# An antibody Fv against a Priestia DUF4183 domain

Target, a DUF4183 domain-containing protein from Priestia: MATTSLLYVTSSDGEKLEYTDSDASPNSETNEILSPSEVSYINLFINGMIQPQSNYTVEKGKLVLNEPLEETTPIVLQFIIIN

Starting Fv, heavy and light chains: VH: QVQLVQSGAEVKKPGSSVKVSCKASGYTDDSYAMHWVRQAPGQGLEWIGYIVLLRDLTEYNQKFKDKATITADESTNTAYMELSSLRSEDTAVYYCARREGGHAYWGQGTLVTVSS VL: DIQMTQSPSTLSASVGDRVTITCSASSSVVAVHWYQQKPGKAPKLLIYTTDKLASGVPARFSGSGSGTEFTLTISSLQPDDFATYYCHQIHRNRYTFGQGTKVEVK

Folding the sequences together gives this model.
């Protein structure tokens, strides 16, 4: 059983709730935000802290937070694919 | 490219209310905060609050919590700010504004004059 | 809320001068943004996130700082730079502006 982990990395601008594929930093392993239906599961880390799924929504190409983050806060989406 | 166009100047009596509009042309990203800022004559900038349409999320400066009500109509790309119980010290230019990274967009300002 | 205090309140300068404006926060903040405003006009963004130059802003403007102390520098003042400058920050989703610094002709 093979496990693949892909990271989408960005940081908050202090103003917006929605992050898209175009917001991916150069340090990302993928610049595409995958749908929950394309992966086994998704983790969100804000400033290194894993977030409960009730704090955000993910769909193809979009991450939406419930409230704005302080500017420069690191944001990491981890996509886990188990084959 | 975003342009913010505000409603025209208002002259109001003390005790009345006023509703200022801010229409965004080309605005499609309702996940960004839209701020309201005022500037009394000869004074500095004072933040009133913001709205983020995507979550219908508002925040207010404590000073304005009982004075201002911020709303929006996504279908018309228009934000609104209503000021209640107007007093002479509410006379100011009121701006709507948003910032997307290194790009800032400000409305032209709406002068609200409160006098008898 | 965090108070932002600018100094000086007014600065007299000549074209070509190096101008420095400071902004002090009442407690530590992550970043500060700088705006320029001319009479009768809406503010214009100069510097965002402490040290990043906004789109279309001349390279003579720069920003620096961390914690509670931040600066805006104009390396060689031009006639277009006589204006009022504001710093501001967001802390816990709340905006705070400094009181402004007027840069005027000496």
């Amino acid at each position: 059983m093979a496990t693949t982990s892909l990271l989408y990395v960005t940081s908050s601008d202090g103003e917006k709730l929605e992050y898209t594929d175009s917001d991916a930093s150069p340090n990302s392993e993928t610049n595409e935000i995958l749908s929950p239906s394309e992966v086994s599961y998704i983790n969100l880390f804000i400033n290194g802290m894993i977030q409960p799924q009730s704090n955000y929504t993910v769909e193809k190409g979009k991450l939406v937070l419930n409230e704005p983050l302080e500017e420069t806060t690191p944001i990491v989406l981890q996509f886990i694919i188990i084959n | 490219q975003v342009q913010l166009v505000q409603s025209g100047a208002e002259v109001k009596k003390p005790g009345s209310s006023v509703k200022v509009s801010c229409k965004a042309s080309g605005y499609t990203d309702d996940s960004y905060a839209m701020h309201w800022v005022r500037q009394a004559p000869g004074q500095g900038l004072e933040w009133i609050g913001y709205i983020v349409l995507l979550r219908d999320l508002t925040e207010y400066n404590q000073k304005f919590k009982d004075k201002a009500t911020i709303t929006a109509d996504e279908s018309t790309n228009t934000a609104y700010m209503e000021l209640s119980s107007l007093r002479s010290e509410d006379t100011a230019v009121y701006y709507c504004a948003r910032r997307e990274g290194g790009h800032a967009y400000w409305g032209q300002g709406t002068l609200v004059t409160v006098s008898s | 809320d965090i108070q932002m205090t600018q100094s000086p309140s007014t600065l007299s300068a000549s074209v070509g001068d190096r101008v420095t404006i400071t902004c002090s926060a009442s407690s530590s903040v992550v970043a500060v943004h700088w705006y320029q405003q001319k009479p009768g006009k809406a503010p214009k963004l100069l510097i965002y996130t402490t040290d990043k130059l906004a789109s279309g802003v001349p390279a003579r403007f720069s920003g620096s700082g961390s914690g509670t102390e931040f600066t805006l520098t104009i390396s060689s003042l031009q006639p277009d730079d006589f204006a009022t400058y504001y710093c501001h920050q967001i802390h816990r989703n709340r905006y705070t502006f400094g009181q402004g610094t007027k840069v005027e002709v000496k």

The site was largely acidic, with Asp13, Glu15, Glu67, Glu70 and Glu71 in loops and Glu18 on a strand. Leu17, Val64 and Pro68 offered nonpolar surface. Antibody residues are marked heavy or light and numbered sequentially along each chain; all other residues are the target's. Every structure and binding outcome here was computed, and none was measured.

## CDR-H2 and the light-chain edge

Step 1 put arginine in place of heavy Leu54 and isoleucine in place of heavy Arg55 (CDR-H2), histidine in place of heavy Arg99 (CDR-H3), and leucine in place of light Val30 (CDR-L1). The predicted effect on binding was about neutral. The antibody settled into a different pose: heavy Arg54 paired with Glu29, heavy Ile55 lay against Leu7, and light Leu30 met Asn55 and Glu67. Heavy position 99 lost its salt bridges to Glu15 and Glu71, so the tie said little about the original site. The starting sequence remained the working design.

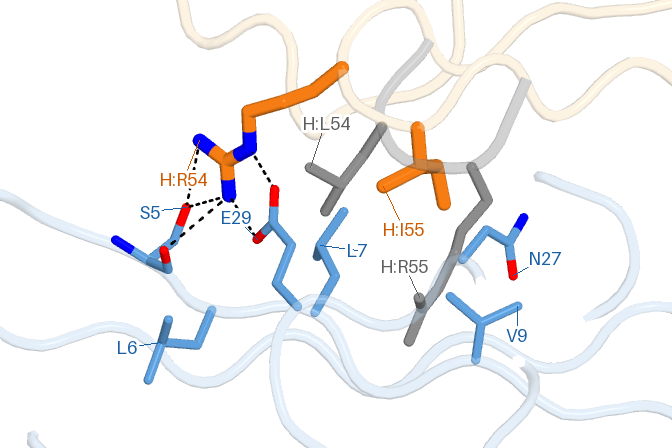
Heavy Arg54 and Ile55 near Ser5, Leu7 and Glu29, with the old binder laid onto the new pose; old side chains are gray, new ones orange and target residues blue. Each close-up shows one of several predicted models, with close polar atoms joined by dashes; the text goes by what most predictions agree on, which may be fewer bonds.

Step 2 tried isoleucine in place of heavy Leu57 (CDR-H2), alanine in place of light Val30, and isoleucine in place of light Asn93 (CDR-L3). This was likely a wash, and was not kept. Heavy Ile57 let go of Glu67 and Pro68, while light Ile93 picked up Pro68. The smaller light Ala30 touched Glu71 instead of Glu70 and Thr72. Hydrogen bonds were also traded, including light Thr49 to Glu71 for light His91 to Glu70, so gains and losses may have cancelled.

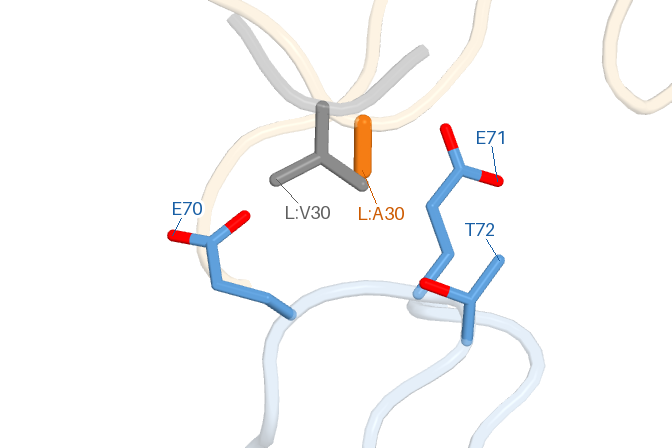
Alanine in place of light Val30, beside Glu70, Glu71 and Thr72.

## CDR-H1 and the stretch from Glu15 to Glu18

Step 3 placed threonine at heavy Ser31 and alanine at heavy Tyr32, both in CDR-H1, with alanine in place of heavy Leu54. The set amounted to a large downgrade in predicted binding. No reliable pose emerged. Heavy Ser31 had bonded backbone to backbone with Leu17, heavy Tyr32 had rested against Glu15 and Lys16, and heavy Leu54 against Val64. The alanines probably removed useful surface.

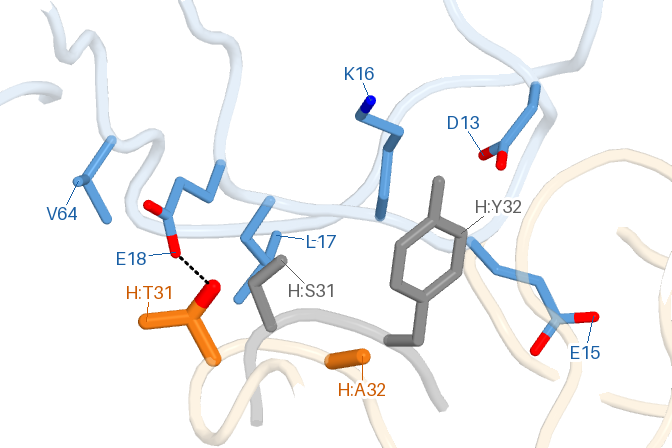
Heavy Thr31 and Ala32 with Glu15, Lys16, Leu17 and Glu18.

Step 4 introduced phenylalanine in place of heavy Ser31, isoleucine in place of heavy Arg55, and, in CDR-L3, aspartate in place of light Asn93 and leucine in place of light Tyr95. Afterwards, predicted affinity was lower. The complex could not be placed with confidence. Heavy Ile55 and light Leu95 lacked the polar groups that had bonded to Asn66 and Glu15, and light Asp93 brought negative charge near Glu67. Any of these, or the bulk of heavy Phe31, could have contributed.

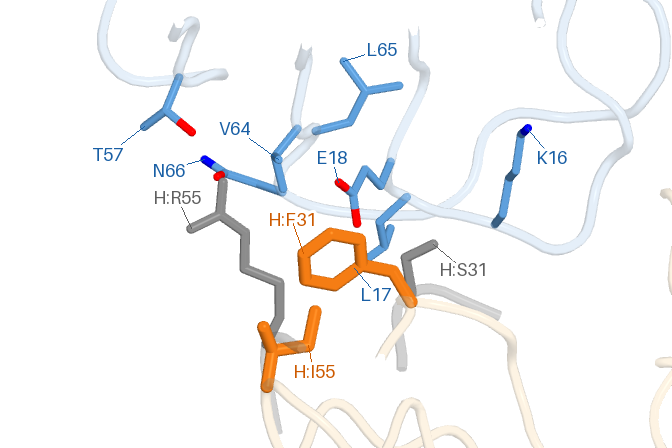
Heavy Phe31 and Ile55 laid onto the earlier pose, near Leu17, Glu18, Val64 and Asn66.

Step 5 used lysine in place of heavy Asp29 (CDR-H1), asparagine in place of heavy Tyr32, and isoleucine in place of heavy Tyr50 (CDR-H2). The modelled effect on binding was strongly negative. Heavy Asp29 had sat close to the like-charged Glu18, so lysine looked chemically sensible, and heavy Tyr50 had only grazed Pro68. With no dependable pose, any benefit stayed hidden, and the lost ring at heavy position 32 was a plausible cause.

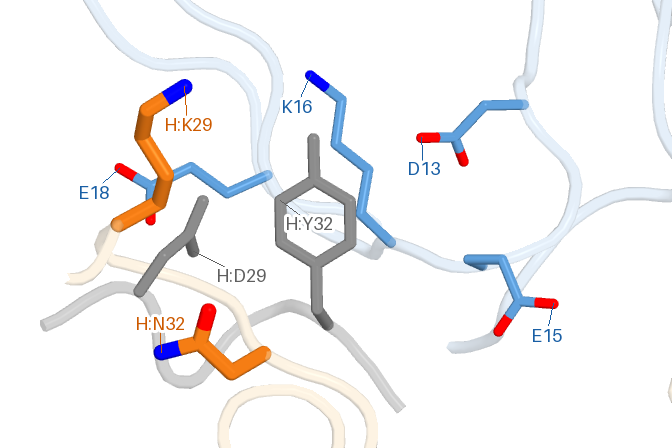
Heavy Lys29 and Asn32 laid onto the earlier pose, with Asp13, Glu15, Lys16 and Glu18.

Step 6 paired asparagine in place of heavy Tyr32 with serine in place of light Val30. This was likely a major setback. The pose was again unresolved. Both edits swapped packing surface for a smaller polar group, against Glu15 and Lys16 and against Glu70 and Thr72 respectively. Light position 30 had tolerated alanine in step 2, which pointed toward the tyrosine without proving it.

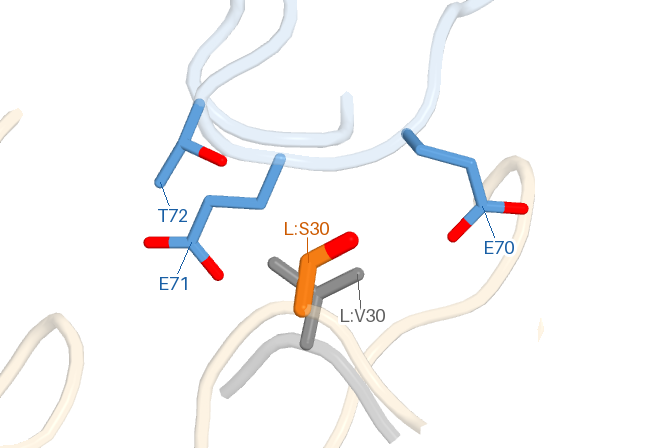
Serine in place of light Val30, near Glu70, Glu71 and Thr72.

Step 7 brought methionine in place of heavy Ser31, histidine in place of heavy Ala33 (CDR-H1), valine in place of heavy Tyr50, and histidine in place of light Tyr95. These counted as a steep downgrade in computed binding. No convincing complex formed. Heavy Ser31 and Ala33 had held their backbones against those of Leu17 and Glu15, and larger side chains may have obstructed that close approach.

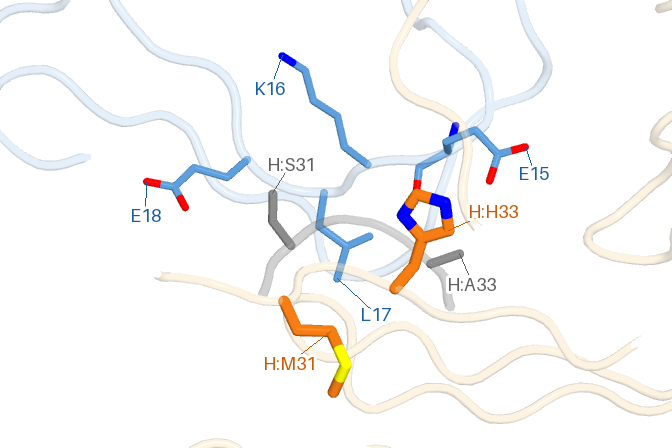
Heavy Met31 and His33 laid onto the earlier pose, along Glu15 to Glu18.

## Around Leu17 and Asn66

Step 8 set isoleucine in place of heavy Val52 and lysine in place of heavy Arg55, both in CDR-H2. After these edits, expected affinity was higher, and the variant became the working design. Isoleucine, one carbon larger, kept Leu17 and also reached Pro68. Lysine held on to Leu17 and the hydrogen bond to Asn66, but gave up arginine's bonds to the Val64 and Leu65 backbone. Fuller nonpolar packing may have outweighed that loss, though the edits were not separated.

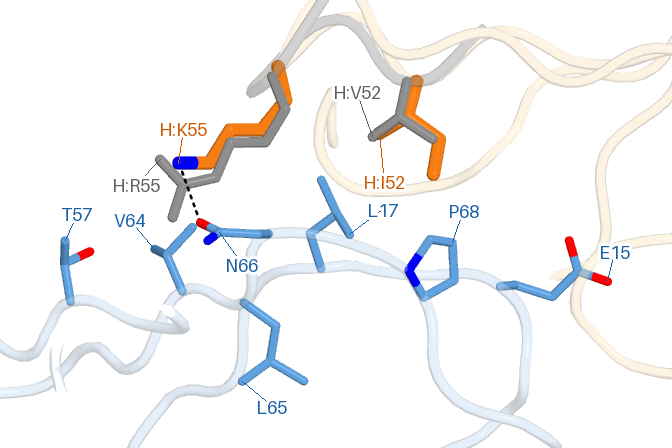
Heavy Ile52 and Lys55 among Leu17, Val64, Leu65, Asn66 and Pro68.

Step 9 tested threonine in place of heavy Ser31, arginine in place of heavy Lys55, and isoleucine in place of heavy Leu57. The effect on predicted binding was sharply negative. The pose became uncertain. Arginine had been compatible with the starting pose, while heavy Leu57 had been lying against Glu67. As in step 3, threonine's extra methyl might have crowded the pairing with Leu17.

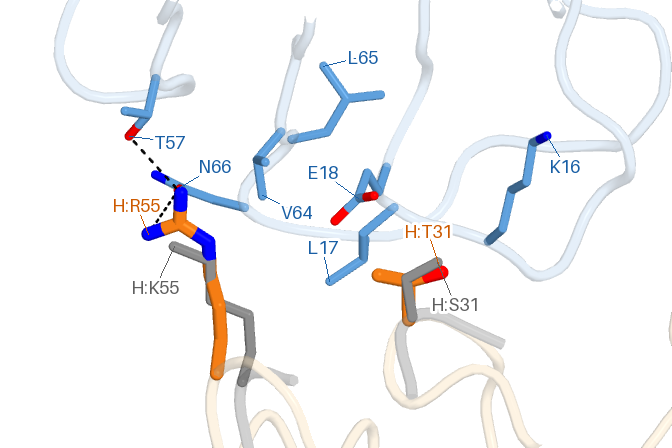
Heavy Thr31 and Arg55 with Leu17, Glu18, Val64 and Asn66.

Step 10 combined asparagine in place of heavy Leu54 with lysine in place of light His33 (CDR-L1). The pair was likely a severe setback. No trustworthy pose was found. Heavy Leu54 had only brushed the target, whereas light His33 had hydrogen-bonded to Glu71. Lysine offered a complementary charge, but its longer, flexible chain may not have fitted the same space.

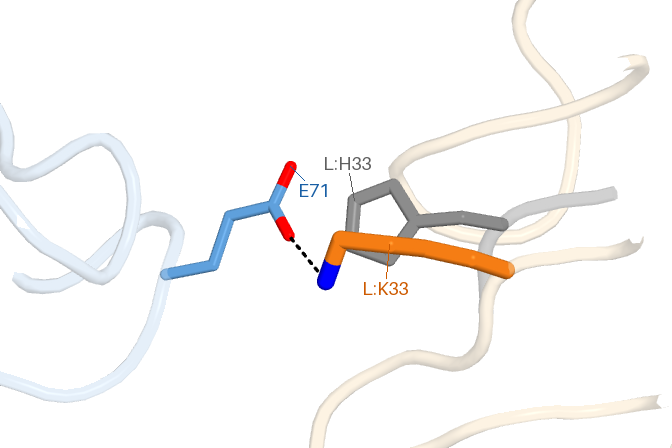
Lysine in place of light His33, with Glu71.

## The acidic loops

Step 11 put valine in place of light Ala31 (CDR-L1), with serine in place of light Ile90 and asparagine in place of light Arg92 (CDR-L3). This read as an upgrade to modelled binding, and all three were carried forward. Valine turned a glancing touch on Glu71 into real packing. Light Asn92 bonded to Glu70 through its backbone, where arginine had made no steady contact, and light Ser90 stayed marginal. A closer fit along Glu70 and Glu71 apparently made up for light Tyr95 losing its bond to Glu15.

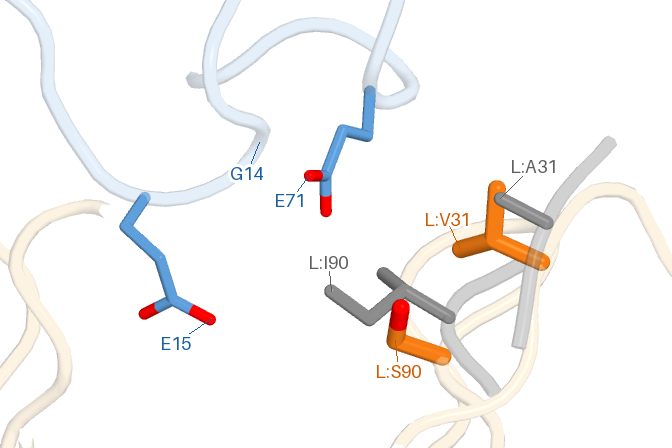
Light Val31 and Ser90 near Gly14, Glu15 and Glu71.

Step 12 tried glycine in place of heavy Leu54, phenylalanine in place of heavy Leu57, serine in place of heavy Arg99, and serine in place of light Thr49 (CDR-L2). Afterwards, computed affinity was far lower. The antibody had no well-defined placement. Heavy Arg99 had bridged Glu15 and Glu71 and bonded to the Asp13 backbone, which a short, neutral serine could hardly reproduce. That seemed the likeliest cost, although light Thr49 had also held Glu71, and heavy Leu57 had touched Glu67.

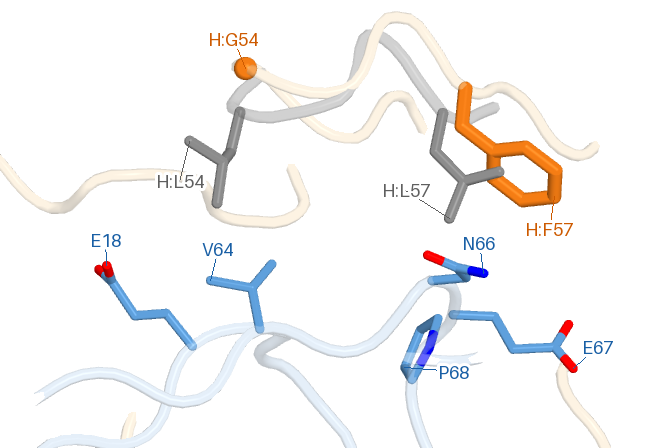
Heavy Gly54 and Phe57 laid onto the earlier pose, near Val64, Glu67 and Pro68.

Step 13 installed lysine in place of both heavy Ser31 and heavy Tyr32. The predicted effect on binding was heavily negative. New salt bridges did form, from heavy Lys31 to Glu18 and heavy Lys32 to Asp13. However, heavy Lys32 sat near the like-charged Lys16 and lacked tyrosine's packing on Glu15. The backbone bond from heavy Ala33 to Glu15 also vanished, as did the bond from heavy Lys55 to Asn66. Charge pairing seemed a poor substitute for fit.

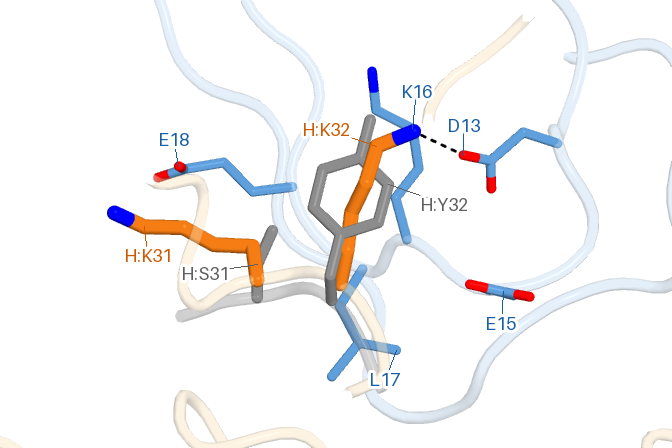
Heavy Lys31 and Lys32 with Asp13, Glu15, Lys16 and Glu18.

Step 14 used glycine in place of heavy Ser31 and heavy Ala33, isoleucine in place of heavy Tyr50, and arginine in place of light Thr49. This was likely a setback. Heavy Gly31 kept its backbone bond to Leu17 but lost its packing, and heavy Ile50 reached Glu15. Light Arg49 formed salt bridges with Asp13 and Glu71, while heavy Arg99 lost Asp13 and its bridge to Glu15. The arginines may have competed, and the glycines may have loosened CDR-H1.

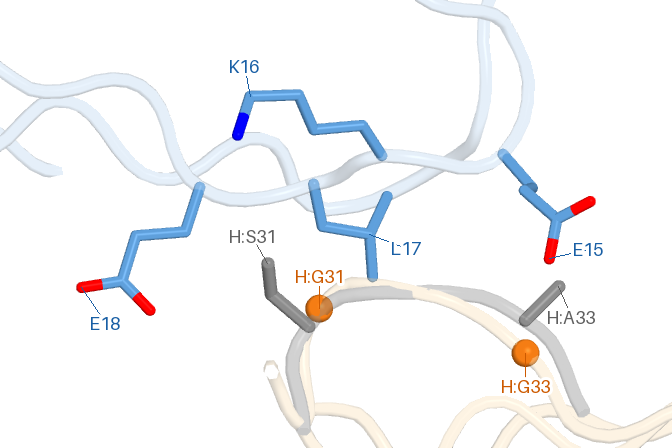
Heavy Gly31 and Gly33 along Glu15, Lys16, Leu17 and Glu18.

Step 15 introduced leucine in place of heavy Met34 (CDR-H1), arginine in place of heavy His103 (CDR-H3), threonine in place of light Ser90, and histidine in place of light Tyr95. The set was an upgrade in expected binding and became the working design. The contacts did not explain why. Neither heavy position touched the target steadily, and light Thr90 and His95 only skimmed Glu70 and Glu15, much as their predecessors had.

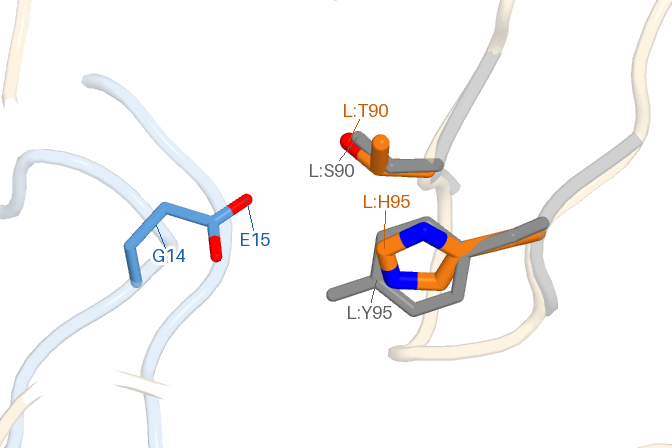
Light Thr90 and His95 near Gly14 and Glu15.

## Side chains facing Leu17 and Glu71

Step 16 placed leucine at heavy Ile52, phenylalanine at heavy Leu54, isoleucine at heavy Leu57, and leucine at light Val31. After these edits, modelled affinity was much lower. No pose was credible. Heavy Ile52 had fitted against Leu17 and Pro68, and light Val31 against Glu71, while the other two positions were peripheral. Every replacement was still nonpolar, suggesting that shape or size was the problem.

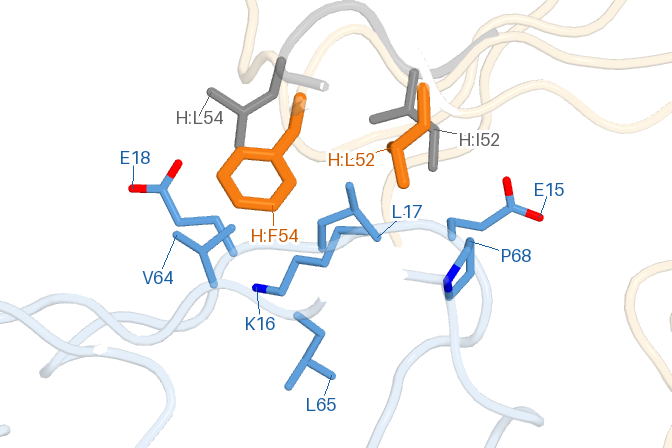
Heavy Leu52 and Phe54 laid onto the earlier pose, near Leu17, Val64 and Pro68.

Step 17 restored arginine in place of heavy Lys55 and alanine in place of light Val31. The computed effect on binding was negative. Arginine regained the backbone bonds to Val64 and Leu65 and added a bond to Thr57, and alanine still touched Glu71. The contacts therefore gave no clear reason for the decline, and either reversal could have been responsible.

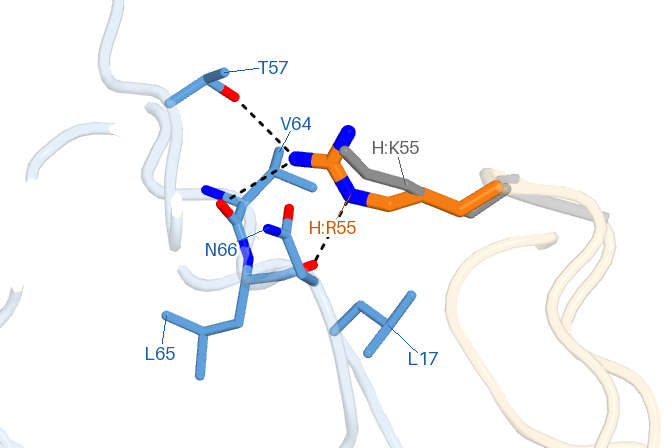
Arginine in place of heavy Lys55, with Leu17, Thr57, Val64, Leu65 and Asn66.

## The whole interface

The best design came from step 15, with a confidently modelled interface and far better predicted binding than the start. It carried heavy Leu34, Ile52, Lys55 and Arg103, and light Val31, Thr90, Asn92 and His95.

Final sequence: VH: QVQLVQSGAEVKKPGSSVKVSCKASGYTDDSYALHWVRQAPGQGLEWIGYIILLKDLTEYNQKFKDKATITADESTNTAYMELSSLRSEDTAVYYCARREGGRAYWGQGTLVTVSS VL: DIQMTQSPSTLSASVGDRVTITCSASSSVVVVHWYQQKPGKAPKLLIYTTDKLASGVPARFSGSGSGTEFTLTISSLQPDDFATYYCHQTHNNRHTFGQGTKVEVK

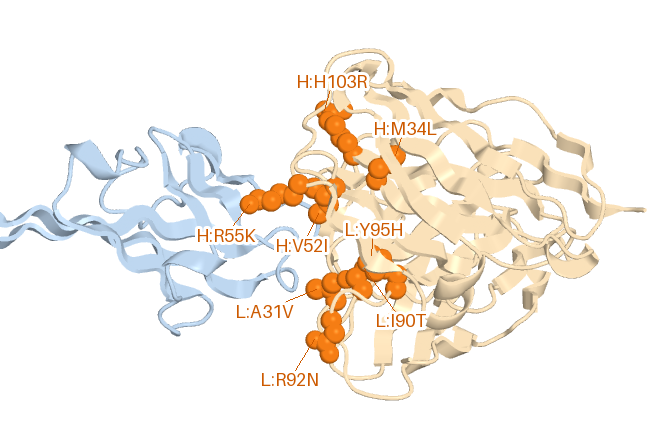
The final complex, with the target pale blue, the binder pale orange and side chains that differ from the start as orange spheres.

The predictions favored a CDR-H1 lying close along Glu15 to Glu18, with small heavy Ser31 and Ala33 pairing through their backbones and aromatic heavy Tyr32 against Glu15 and Lys16. Beside Leu17, they favored branched, nonpolar heavy Ile52 reaching Pro68, together with heavy Lys55 bonding to Asn66.

In the acidic loops, the preferred arrangement had positively charged heavy Arg99 bridging Glu15 and Glu71, supported by hydrogen bonds from heavy His35 to Glu15 and from light His33 and Thr49 to Glu71. Compact light Val30 and Val31 supplied packing, while light His91 and the backbone of light Asn92 held Glu70.

The predictions disfavored every variant that altered heavy positions 31 to 33, and those that put new positive side chains at light 33 or 49. Since edits always came in groups, these preferences remained inferences. On this acidic surface, extra salt bridges or hydrogen bonds did not by themselves raise predicted affinity, and the models favored preserving the close fit of the loops.